The target was a CdiI immunity protein domain-containing protein from Oxalobacteraceae.

Target sequence: MNDLPEPIKSILRDYCHVEWFEINELADDVRSGNRKFDVVALKEQFESMISEENDITQLVNSLTFNEFVSMDEVRSWLREIYSVVFPK

Starting antibody Fv, numbered sequentially along each chain: VH: QVQLEQSGAEVKKPGSSVKVSCKASGPHVSLYSISWVRQAPGQGLEWMGRINLFLGRGNYAQKFQGRVTFTADKSTATSYMELRSLKSEDTAVYYCARYPGIESRTGMAVWGLGTTVTVSS VL: DIVMTQSPLSLPVIPGEPASISCRSSQSLVYSNGYTILDWYLQKPGQSPQLLIYLVSKRASGVPDRFSGSGSGTDFTLTISRVEAEDVGVYYCLQRSHPPINTFGGGTKLEIK

Predicted starting complex, target first:
Amino acid sequence: MNDLPEPIKSILRDYCHVEWFEINELADDVRSGNRKFDVVALKEQFESMISEENDITQLVNSLTFNEFVSMDEVRSWLREIYSVVFPK
Amino acid sequence: QVQLEQSGAEVKKPGSSVKVSCKASGPHVSLYSISWVRQAPGQGLEWMGRINLFLGRGNYAQKFQGRVTFTADKSTATSYMELRSLKSEDTAVYYCARYPGIESRTGMAVWGLGTTVTVSS
Amino acid sequence: DIVMTQSPLSLPVIPGEPASISCRSSQSLVYSNGYTILDWYLQKPGQSPQLLIYLVSKRASGVPDRFSGSGSGTDFTLTISRVEAEDVGVYYCLQRSHPPINTFGGGTKLEIK
């Protein structure tokens, strides 16, 4: 898999990068309806990545400059971010 | 809000090692990185590297490759910096800083108070 | 690693007058997302460093508007429009445009004449 759909590709690059990790700002944008991106699509795309069976570890690393070594680490990290951005 | 608590001052002999801790507090702090920066007496700031608290893995400036190791305890949001084979020129204040800052893309907005490490014979 | 060079090393100023501090990088700081990621920090005597400016020109929370940053590519300037006594300390630039490595400049000491 060489690419991710929008908006999650841009969200990972712009909110979840090692130099600009701003998940509280992302959560505020989701909550306020800031309309910078399709919130419903983003939520579904996070959920899809958390259940992703293919190994997209290096794709996530390339977008975020993180050094994940397995999909288990990526999924665990995405679950934490998901819980902040989309609380129940 | 986010706060960084550093361990107390250390006096060490040449050839030994030192391990300094930096505990982050506040919401979701384990998702953020901690930067380590040192300052020898009368000298400028030196960026030593960064550790991702979630992953427990660090990146090191070239000067410190092979001599410094960063570790993390995600459950306590604590980073540790261990510097080995100490020399007198390692006498410095060692700071931790939260990375990136609270506001979007702000850099190191939150700093610890520093830990003085003195290396003397 | 990127080299960051500051000038001058020491800057004596008269209160009420402007001051400028230069920072030059060995490589362009324009990152692939279009941002230029250059910060300025002030370390007052006996204190931890504090963030003043990020992304070249954005003031951190609580920083007075007499502080401003400018520049592009490899050349950057911190300007204090009217220096006050509490502005004394050492100013550092930091590049963050070449992840995962950051680099401080050597520092510029601002002193009251």
């Amino acid at each position: 898999m060489n690419d991710l759909p929008e908006p999650i590709k841009s969200i990972l690059r712009d909110y979840c990068h090692v130099e600009w990790f701003e998940i509280n700002e992302l959560a505020d944008d989701v909550r306020s309806g800031n309309r910078k991106f399709d919130v419903v699509a983003l939520k579904e795309q996070f959920e899809s990545m958390i259940s992703e069976e293919n190994d997209i570890t290096q794709l996530v690393n390339s977008l975020t400059f993180n050094e994940f070594v397995s999909m288990d680490e990526v999924r665990s990290w995405l679950r934490e971010i998901y819980s902040v951005v989309f609380p129940k | 809000q986010v706060q960084l608590e550093q361990s107390g001052a250390e006096v060490k002999k040449p050839g030994s090692s030192v391990k300094v801790s930096c505990k982050a507090s506040g919401p979701h702090v384990s998702l953020y990185s901690i930067s380590w920066v040192r300052q020898a007496p009368g000298q400028g700031l030196e960026w030593m590297g960064r550790i991702n608290l979630f992953l427990g893995r660090g990146n090191y400036a070239q000067k410190f490759q092979g001599r410094v190791t960063f570790t993390a305890d995600k459950s306590t949001a604590t980073s540790y910096m261990e510097l080995r084979s100490l020399k007198s020129e390692d006498t410095a204040v060692y700071y931790c800083a939260r990375y990136p800052g609270i506001e979007s893309r702000t850099g190191m907005a939150v700093w610890g108070l520093g830990t003085t490490v003195t290396v003397s014979s | 690693d990127i080299v960051m060079t500051q000038s001058p090393l020491s800057l004596p100023v008269i209160p009420g007058e402007p001051a400028s501090i230069s920072c030059r990088s060995s490589q362009s700081l324009v990152y692939s997302n279009g941002y230029t990621i250059l910060d300025w920090y002030l370390q007052k005597p006996g204190q931890s460093p504090q963030l003043l400016i990020y992304l070249v020109s954005k003031r951190a929370s609580g920083v007075p508007d007499r502080f401003s940053g400018s520049g592009s590519g490899t050349d950057f300037t911190l300007t204090i429009s009217r220096v006050e006594a509490e502005d004394v300390g050492v100013y550092y630039c930091l590049q963050r445009s070449h992840p995962p490595i950051n680099t401080f400049g050597g520092g510029t000491k601002l002193e009251i004449k």

All structures and outcomes were computed, so statements about binding describe the modelled interface and were never tested by experiment.

The first mutant, heavy-chain R57T in CDR-H2, was predicted to weaken binding. Arg57 had formed a salt bridge with target Glu73 and a hydrogen bond to the backbone of target Glu67. The mutant could not be placed reliably, but a short, neutral threonine probably lacked the reach and charge to serve this acidic patch. The starting design remained the running best.

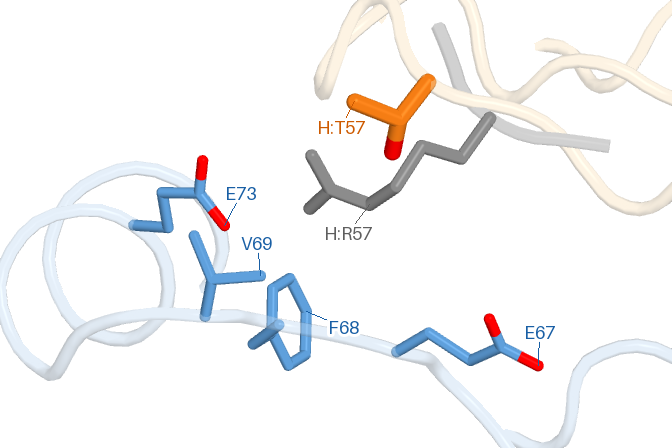
Heavy-chain R57T beside target Glu67, Phe68, Val69 and Glu73, with the old side chain in gray, the new one in orange and target residues in blue. These views use one predicted model apiece and draw its polar contacts as dashes; the description keeps to bonds found in a majority of the models.

Heavy-chain L55F+G58A, also in CDR-H2, gave a predicted gain and became the running best. Leu55 had rested against target Phe68, and the larger phenylalanine kept that contact while also reaching target Glu73. Position 58 had no consistent partner before or after. Elsewhere, heavy-chain Ile102 met target Val84, while heavy-chain Phe54 left target Trp77. Broader aromatic packing was a plausible cause of the gain, although the two replacements were not tested separately.

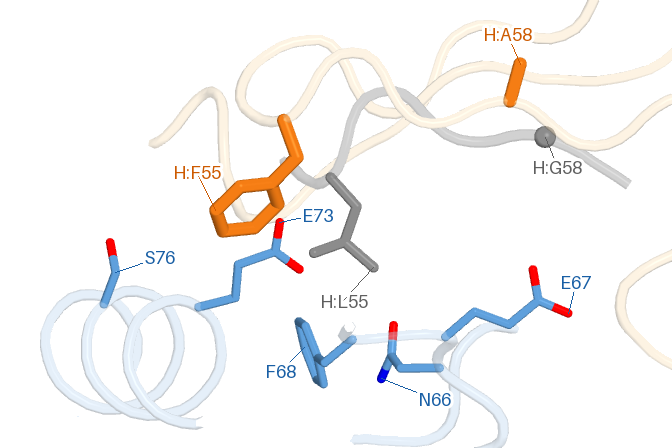
Heavy-chain L55F+G58A with target Glu67, Phe68, Glu73 and Ser76.

Heavy-chain F55K + light-chain Y35R produced a predicted loss, and neither replacement was kept. Phe55 had lain against target Phe68 and Glu73, while Tyr35, in CDR-L1, had hydrogen-bonded to target Asp14 and packed against target Trp20. No trustworthy arrangement emerged for the mutant. Although both new positive charges were introduced near acidic residues, they may have been poor compensation for two aromatic rings.

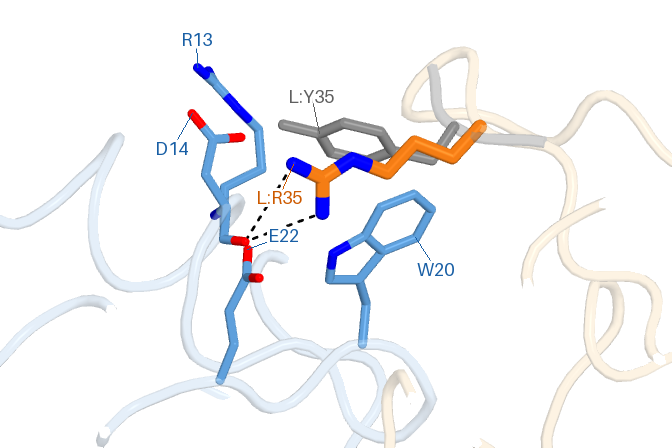
Light-chain Y35R with target Arg13, Asp14, Trp20 and Glu22.

Heavy-chain F55L + light-chain S32T was predicted to be severely damaging. It removed the ring that met target Phe68 and Glu73 and added a methyl group to a CDR-L1 serine lying against target His17. The resulting binding mode was uncertain. Since leucine had been compatible with the starting interface, crowding by the threonine may have contributed, as may the pairing of leucine with the retained heavy-chain Ala58.

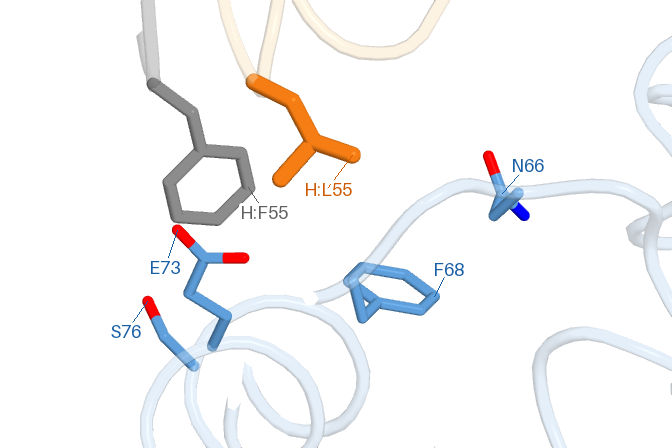
Heavy-chain F55L with target Asn66, Phe68, Glu73 and Ser76.

Heavy-chain L31G + light-chain L55M brought a large predicted loss. In CDR-H1, Leu31 had packed against target Phe21 and Glu80, and in CDR-L2, Leu55 had touched target Trp20. The mutant's contacts could not be assigned. Glycine offers no side chain for packing and loosens a loop, which may have been costly here, but the more flexible methionine could also have mattered.

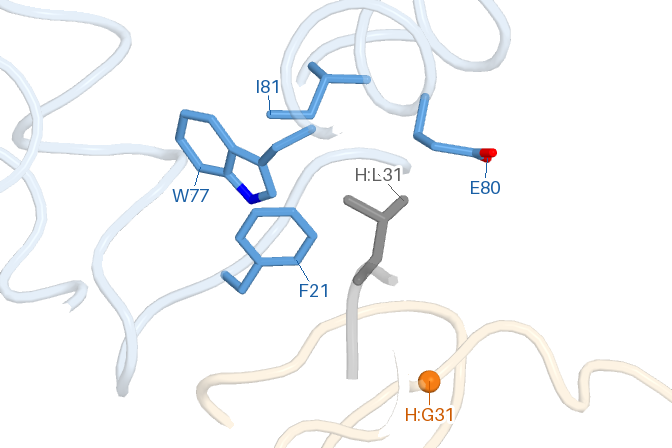
Heavy-chain L31G, laid onto the earlier design's pose, with target Phe21, Trp77, Glu80 and Ile81.

The single replacement heavy-chain E103R, in CDR-H3, was predicted to weaken binding greatly. Glu103 had only grazed target Phe21, Glu22 and Asn24, and the arginine mutant had no dependable pose, so the contacts did not explain the size of the effect. Adding positive charge near an acidic surface was evidently no guarantee of a better prediction.

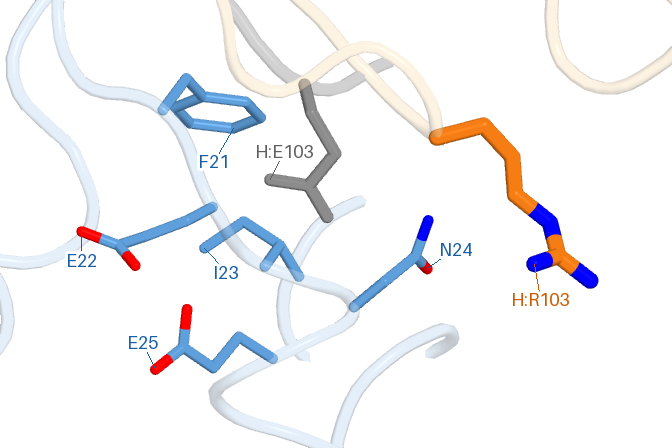
Heavy-chain E103R, laid onto the earlier design's pose, with target Phe21, Glu22, Asn24 and Glu25.

For heavy-chain R105Y + light-chain Y31S, the prediction was a steep loss. Arg105, in CDR-H3, had lain against target Trp20 and Glu22 and formed salt bridges with target Glu22 and Glu25, while Tyr31, in CDR-L1, had rested on target Phe65. The mutant's position on the target was unresolved. Tyrosine cannot form those salt bridges and serine offers little packing surface, so either replacement could have been responsible.

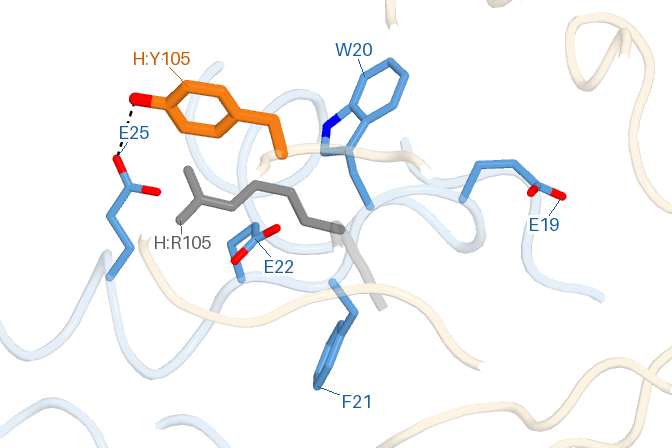
Heavy-chain R105Y with target Glu19, Trp20, Glu22 and Glu25.

Light-chain P100K, in CDR-L3, led to a large predicted loss. Pro100 had made only glancing contact with target Glu67, and the model did not settle on a placement for the mutant. Because proline restricts the backbone, its value may have lain in shaping the loop that presented the adjacent light-chain Pro99 to the target.

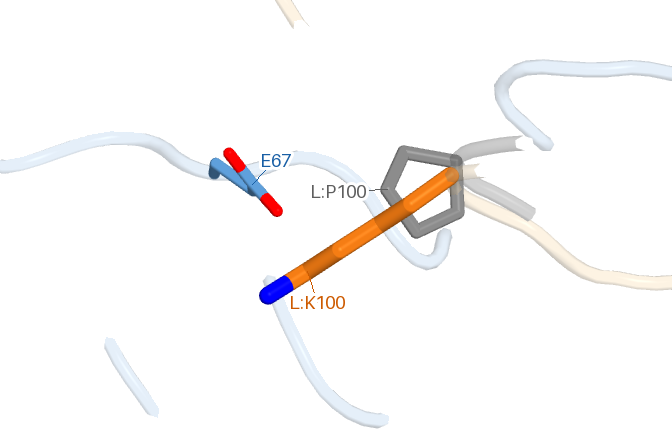
Light-chain P100K with target Glu67.

Light-chain N33D+P99Y was predicted to be highly damaging. Asn33, in CDR-L1, had touched target Arg13 and Phe65 and hydrogen-bonded to the backbone of target Leu63. Pro99, in CDR-L3, had sat against target Val18 and Phe65. No reliable complex was obtained. Aspartate lacks the amide hydrogen-bond donor of asparagine, and tyrosine is bulkier and less constraining than proline, so both loops may have lost their fit.

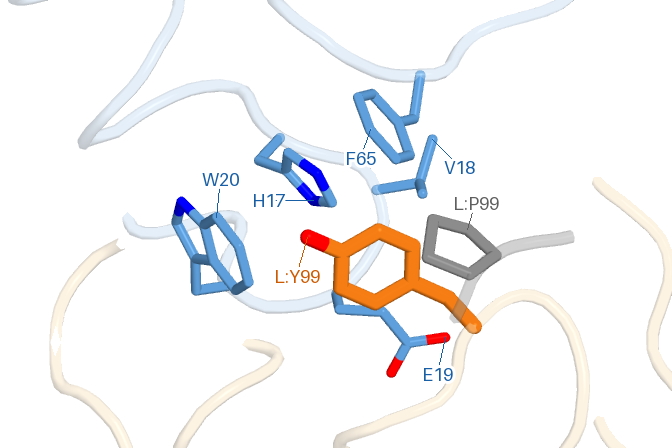
Light-chain P99Y with target His17, Val18, Glu19 and Phe65.

Heavy-chain R57H resulted in a predicted loss and was not retained. Arg57 had stretched along target Glu67 and Val69 and formed a salt bridge with target Glu73. Histidine still touched Val69, but it lost Glu67 and made only a hydrogen bond to Glu73. Light-chain Asn33 also lost its bond to the target backbone, although CDR-H3 gained some packing. Together with the threonine mutant, this suggested that position 57 benefited from both length and a full positive charge.

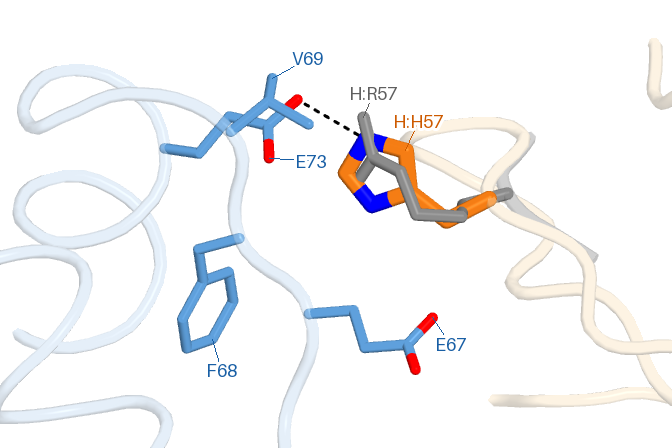
Heavy-chain R57H with target Glu67, Phe68, Val69 and Glu73.

Light-chain V30L+Y35K, in CDR-L1, was predicted to be advantageous, and both replacements entered the running best. Position 30 had no persistent target contact with either side chain. Tyr35 had hydrogen-bonded to target Asp14 and packed against target Trp20, whereas Lys35 gave up that bond and lay against both Trp20 and target His17. Heavy-chain Glu103 also gained packing with target Phe21, as did light-chain Pro100 with target Glu67. The lysine formed no salt bridge, so any benefit may have come from its flexible hydrocarbon chain fitting against the two rings, but its effect could not be separated from that of Leu30.

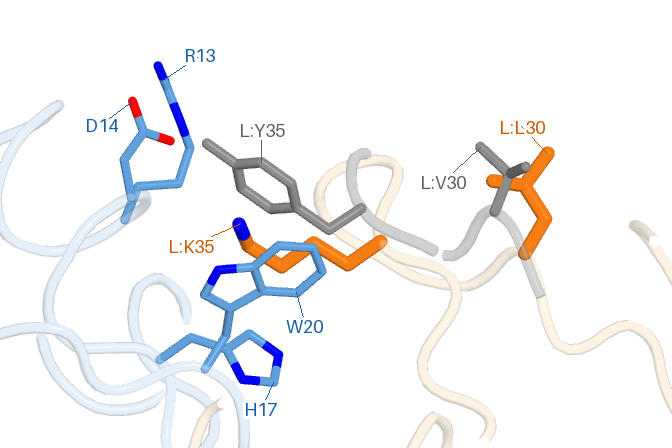
Light-chain V30L+Y35K with target Arg13, Asp14, His17 and Trp20.

Heavy-chain H28N + light-chain P100Y was predicted to weaken binding sharply. His28, in CDR-H1, had hydrogen-bonded to target Glu80 and touched target Val84, and Pro100 now rested against target Glu67. The mutant could not be positioned with confidence. The smaller asparagine may have failed to span both partners, and removing the proline may again have disturbed CDR-L3.

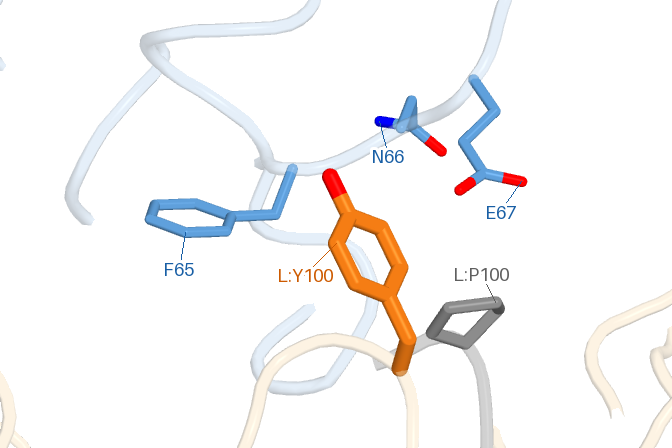
Light-chain P100Y with target Phe65, Asn66 and Glu67.

With heavy-chain S104W + light-chain K35W, the predicted loss was large. Ser104, in CDR-H3, had packed against target Glu19 and hydrogen-bonded to the backbone of target Val18, Trp20 and Phe21. Tryptophan packed against Val18 and Phe21 but kept only the bond between the two backbones at Phe21. Light-chain Trp35 stayed on Trp20 and exchanged target His17 for target Asp14, while heavy-chain Glu103 lost its contacts with target Phe21, Glu22 and Asn24. The added bulk apparently did not make up for the close polar fit of a small hydroxyl, though both replacements may have contributed.

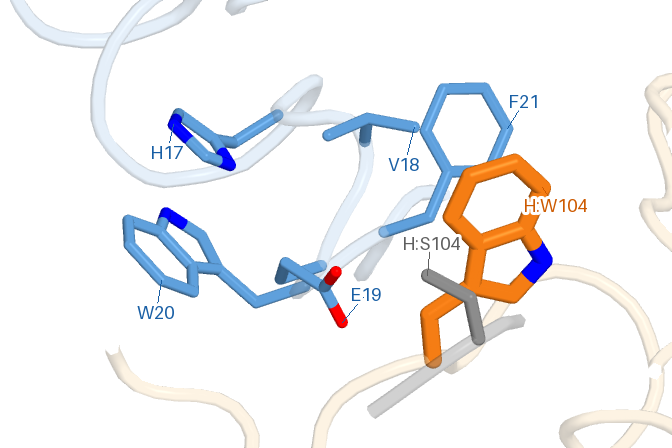
Heavy-chain S104W with target Val18, Glu19, Trp20 and Phe21.

Heavy-chain S104T+R105F was predicted to be very damaging, and the running best was unchanged. Ser104 had held the backbone of the target loop, and Arg105 had packed against target Trp20 and Glu22 while forming a salt bridge with the latter. The new contacts were uncertain. Threonine retained a hydroxyl, but its branch may have crowded the loop, and phenylalanine, like tyrosine before it, could not pair with a glutamate by charge.

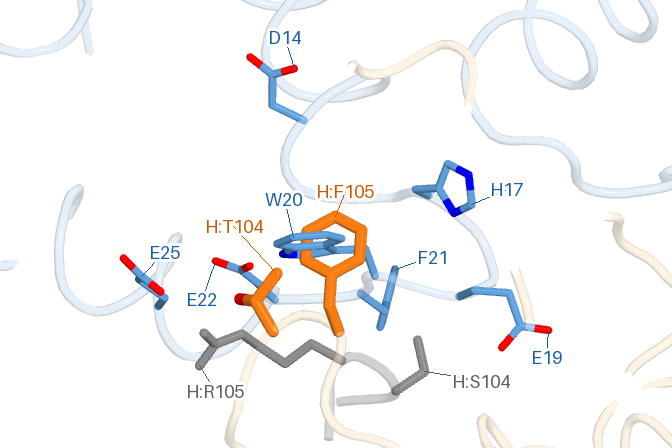
Heavy-chain S104T+R105F, laid onto the earlier design's pose, with target Glu19, Trp20, Phe21, Glu22 and Glu25.

Heavy-chain M108E, in CDR-H3, was predicted to strengthen binding greatly and became the running best. Neither side chain made lasting contact with the target, but the antibody shifted on its surface. Heavy-chain Pro27 gained packing and a backbone hydrogen bond with target Asn24, and heavy-chain Tyr32 came against target Phe21. In exchange, heavy-chain His28 lost its bond to target Glu80, and heavy-chain Ile102 and Glu103 left target Val84 and Phe21, respectively. The effect was presumably indirect, perhaps through the shape of CDR-H3, and the contacts did not reveal why glutamate produced it.

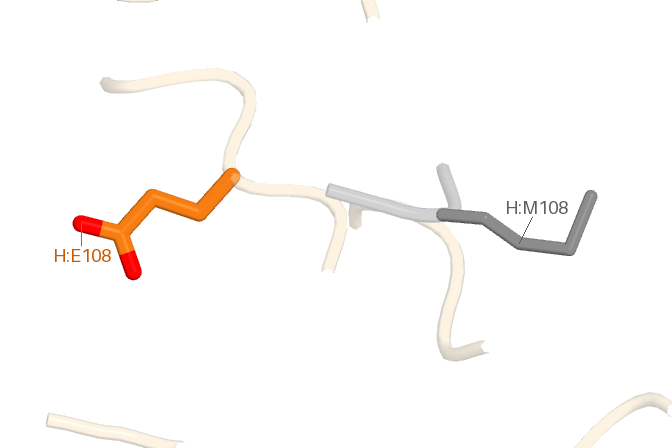
Heavy-chain M108E, with the old binder laid onto the new pose and no target residue near enough to be drawn.

Heavy-chain R50A + light-chain Y31S caused a large predicted loss and was discarded. Arg50, in CDR-H2, had touched target Val18 and formed a salt bridge with target Glu19, while Tyr31 had hydrogen-bonded to target His17 and packed against target Trp20. Neither small replacement maintained a target contact. Heavy-chain Arg98 gained a salt bridge with target Glu22, but heavy-chain Tyr32 lost its hold on that residue. Shortening both side chains probably left the target loop poorly supported, although their separate shares were unknown.

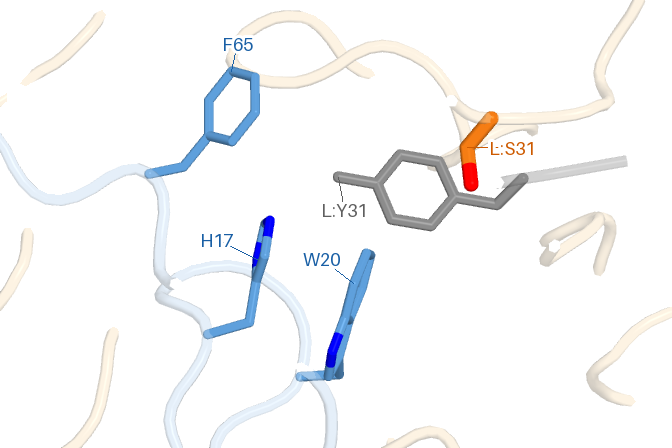
Light-chain Y31S with target His17, Trp20 and Phe65.

The best design overall carried heavy-chain L55F+G58A+M108E and light-chain V30L+Y35K. It showed a large predicted gain over the starting antibody, and its interface was modelled with confidence.

Final sequence: VH: QVQLEQSGAEVKKPGSSVKVSCKASGPHVSLYSISWVRQAPGQGLEWMGRINLFFGRANYAQKFQGRVTFTADKSTATSYMELRSLKSEDTAVYYCARYPGIESRTGEAVWGLGTTVTVSS VL: DIVMTQSPLSLPVIPGEPASISCRSSQSLLYSNGKTILDWYLQKPGQSPQLLIYLVSKRASGVPDRFSGSGSGTDFTLTISRVEAEDVGVYYCLQRSHPPINTFGGGTKLEIK

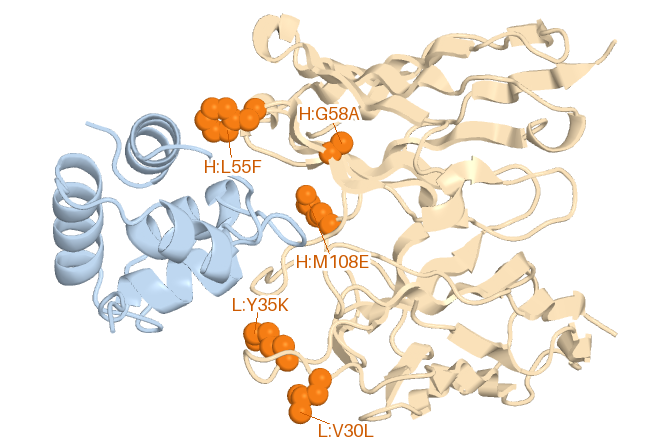
The final complex, with the target in pale blue, the binder in pale orange and the side chains that differ from the start as orange spheres.

The predictions favored a binder that surrounded the target loop from His17 to Glu22 with aromatic and aliphatic side chains. In the final model, heavy-chain Leu31 and Tyr32 covered target Phe21, while heavy-chain Ile102 and light-chain Tyr31 and Ile37 covered target Trp20. Heavy-chain Phe54 and Phe55 extended this packing to target Phe68 and the helix bearing Trp77. The target's acidic residues were met by arginines at specific heavy-chain positions: Arg50 paired with Glu19, Arg57 with Glu73, and Arg105 with Glu25 and Asp29. Of these, only Arg57 was tested alone. The predictions also favored keeping a small hydroxyl at heavy-chain position 104 and prolines at light-chain positions 99 and 100, largely on the evidence of paired replacements, and placing glutamate at heavy-chain position 108, away from direct contact. They disfavored mutants that shortened the contacting side chains, put aromatic rings at heavy-chain positions 104 and 105, or added positive charge at heavy-chain position 103 or light-chain position 100, despite the acidic target residues nearby.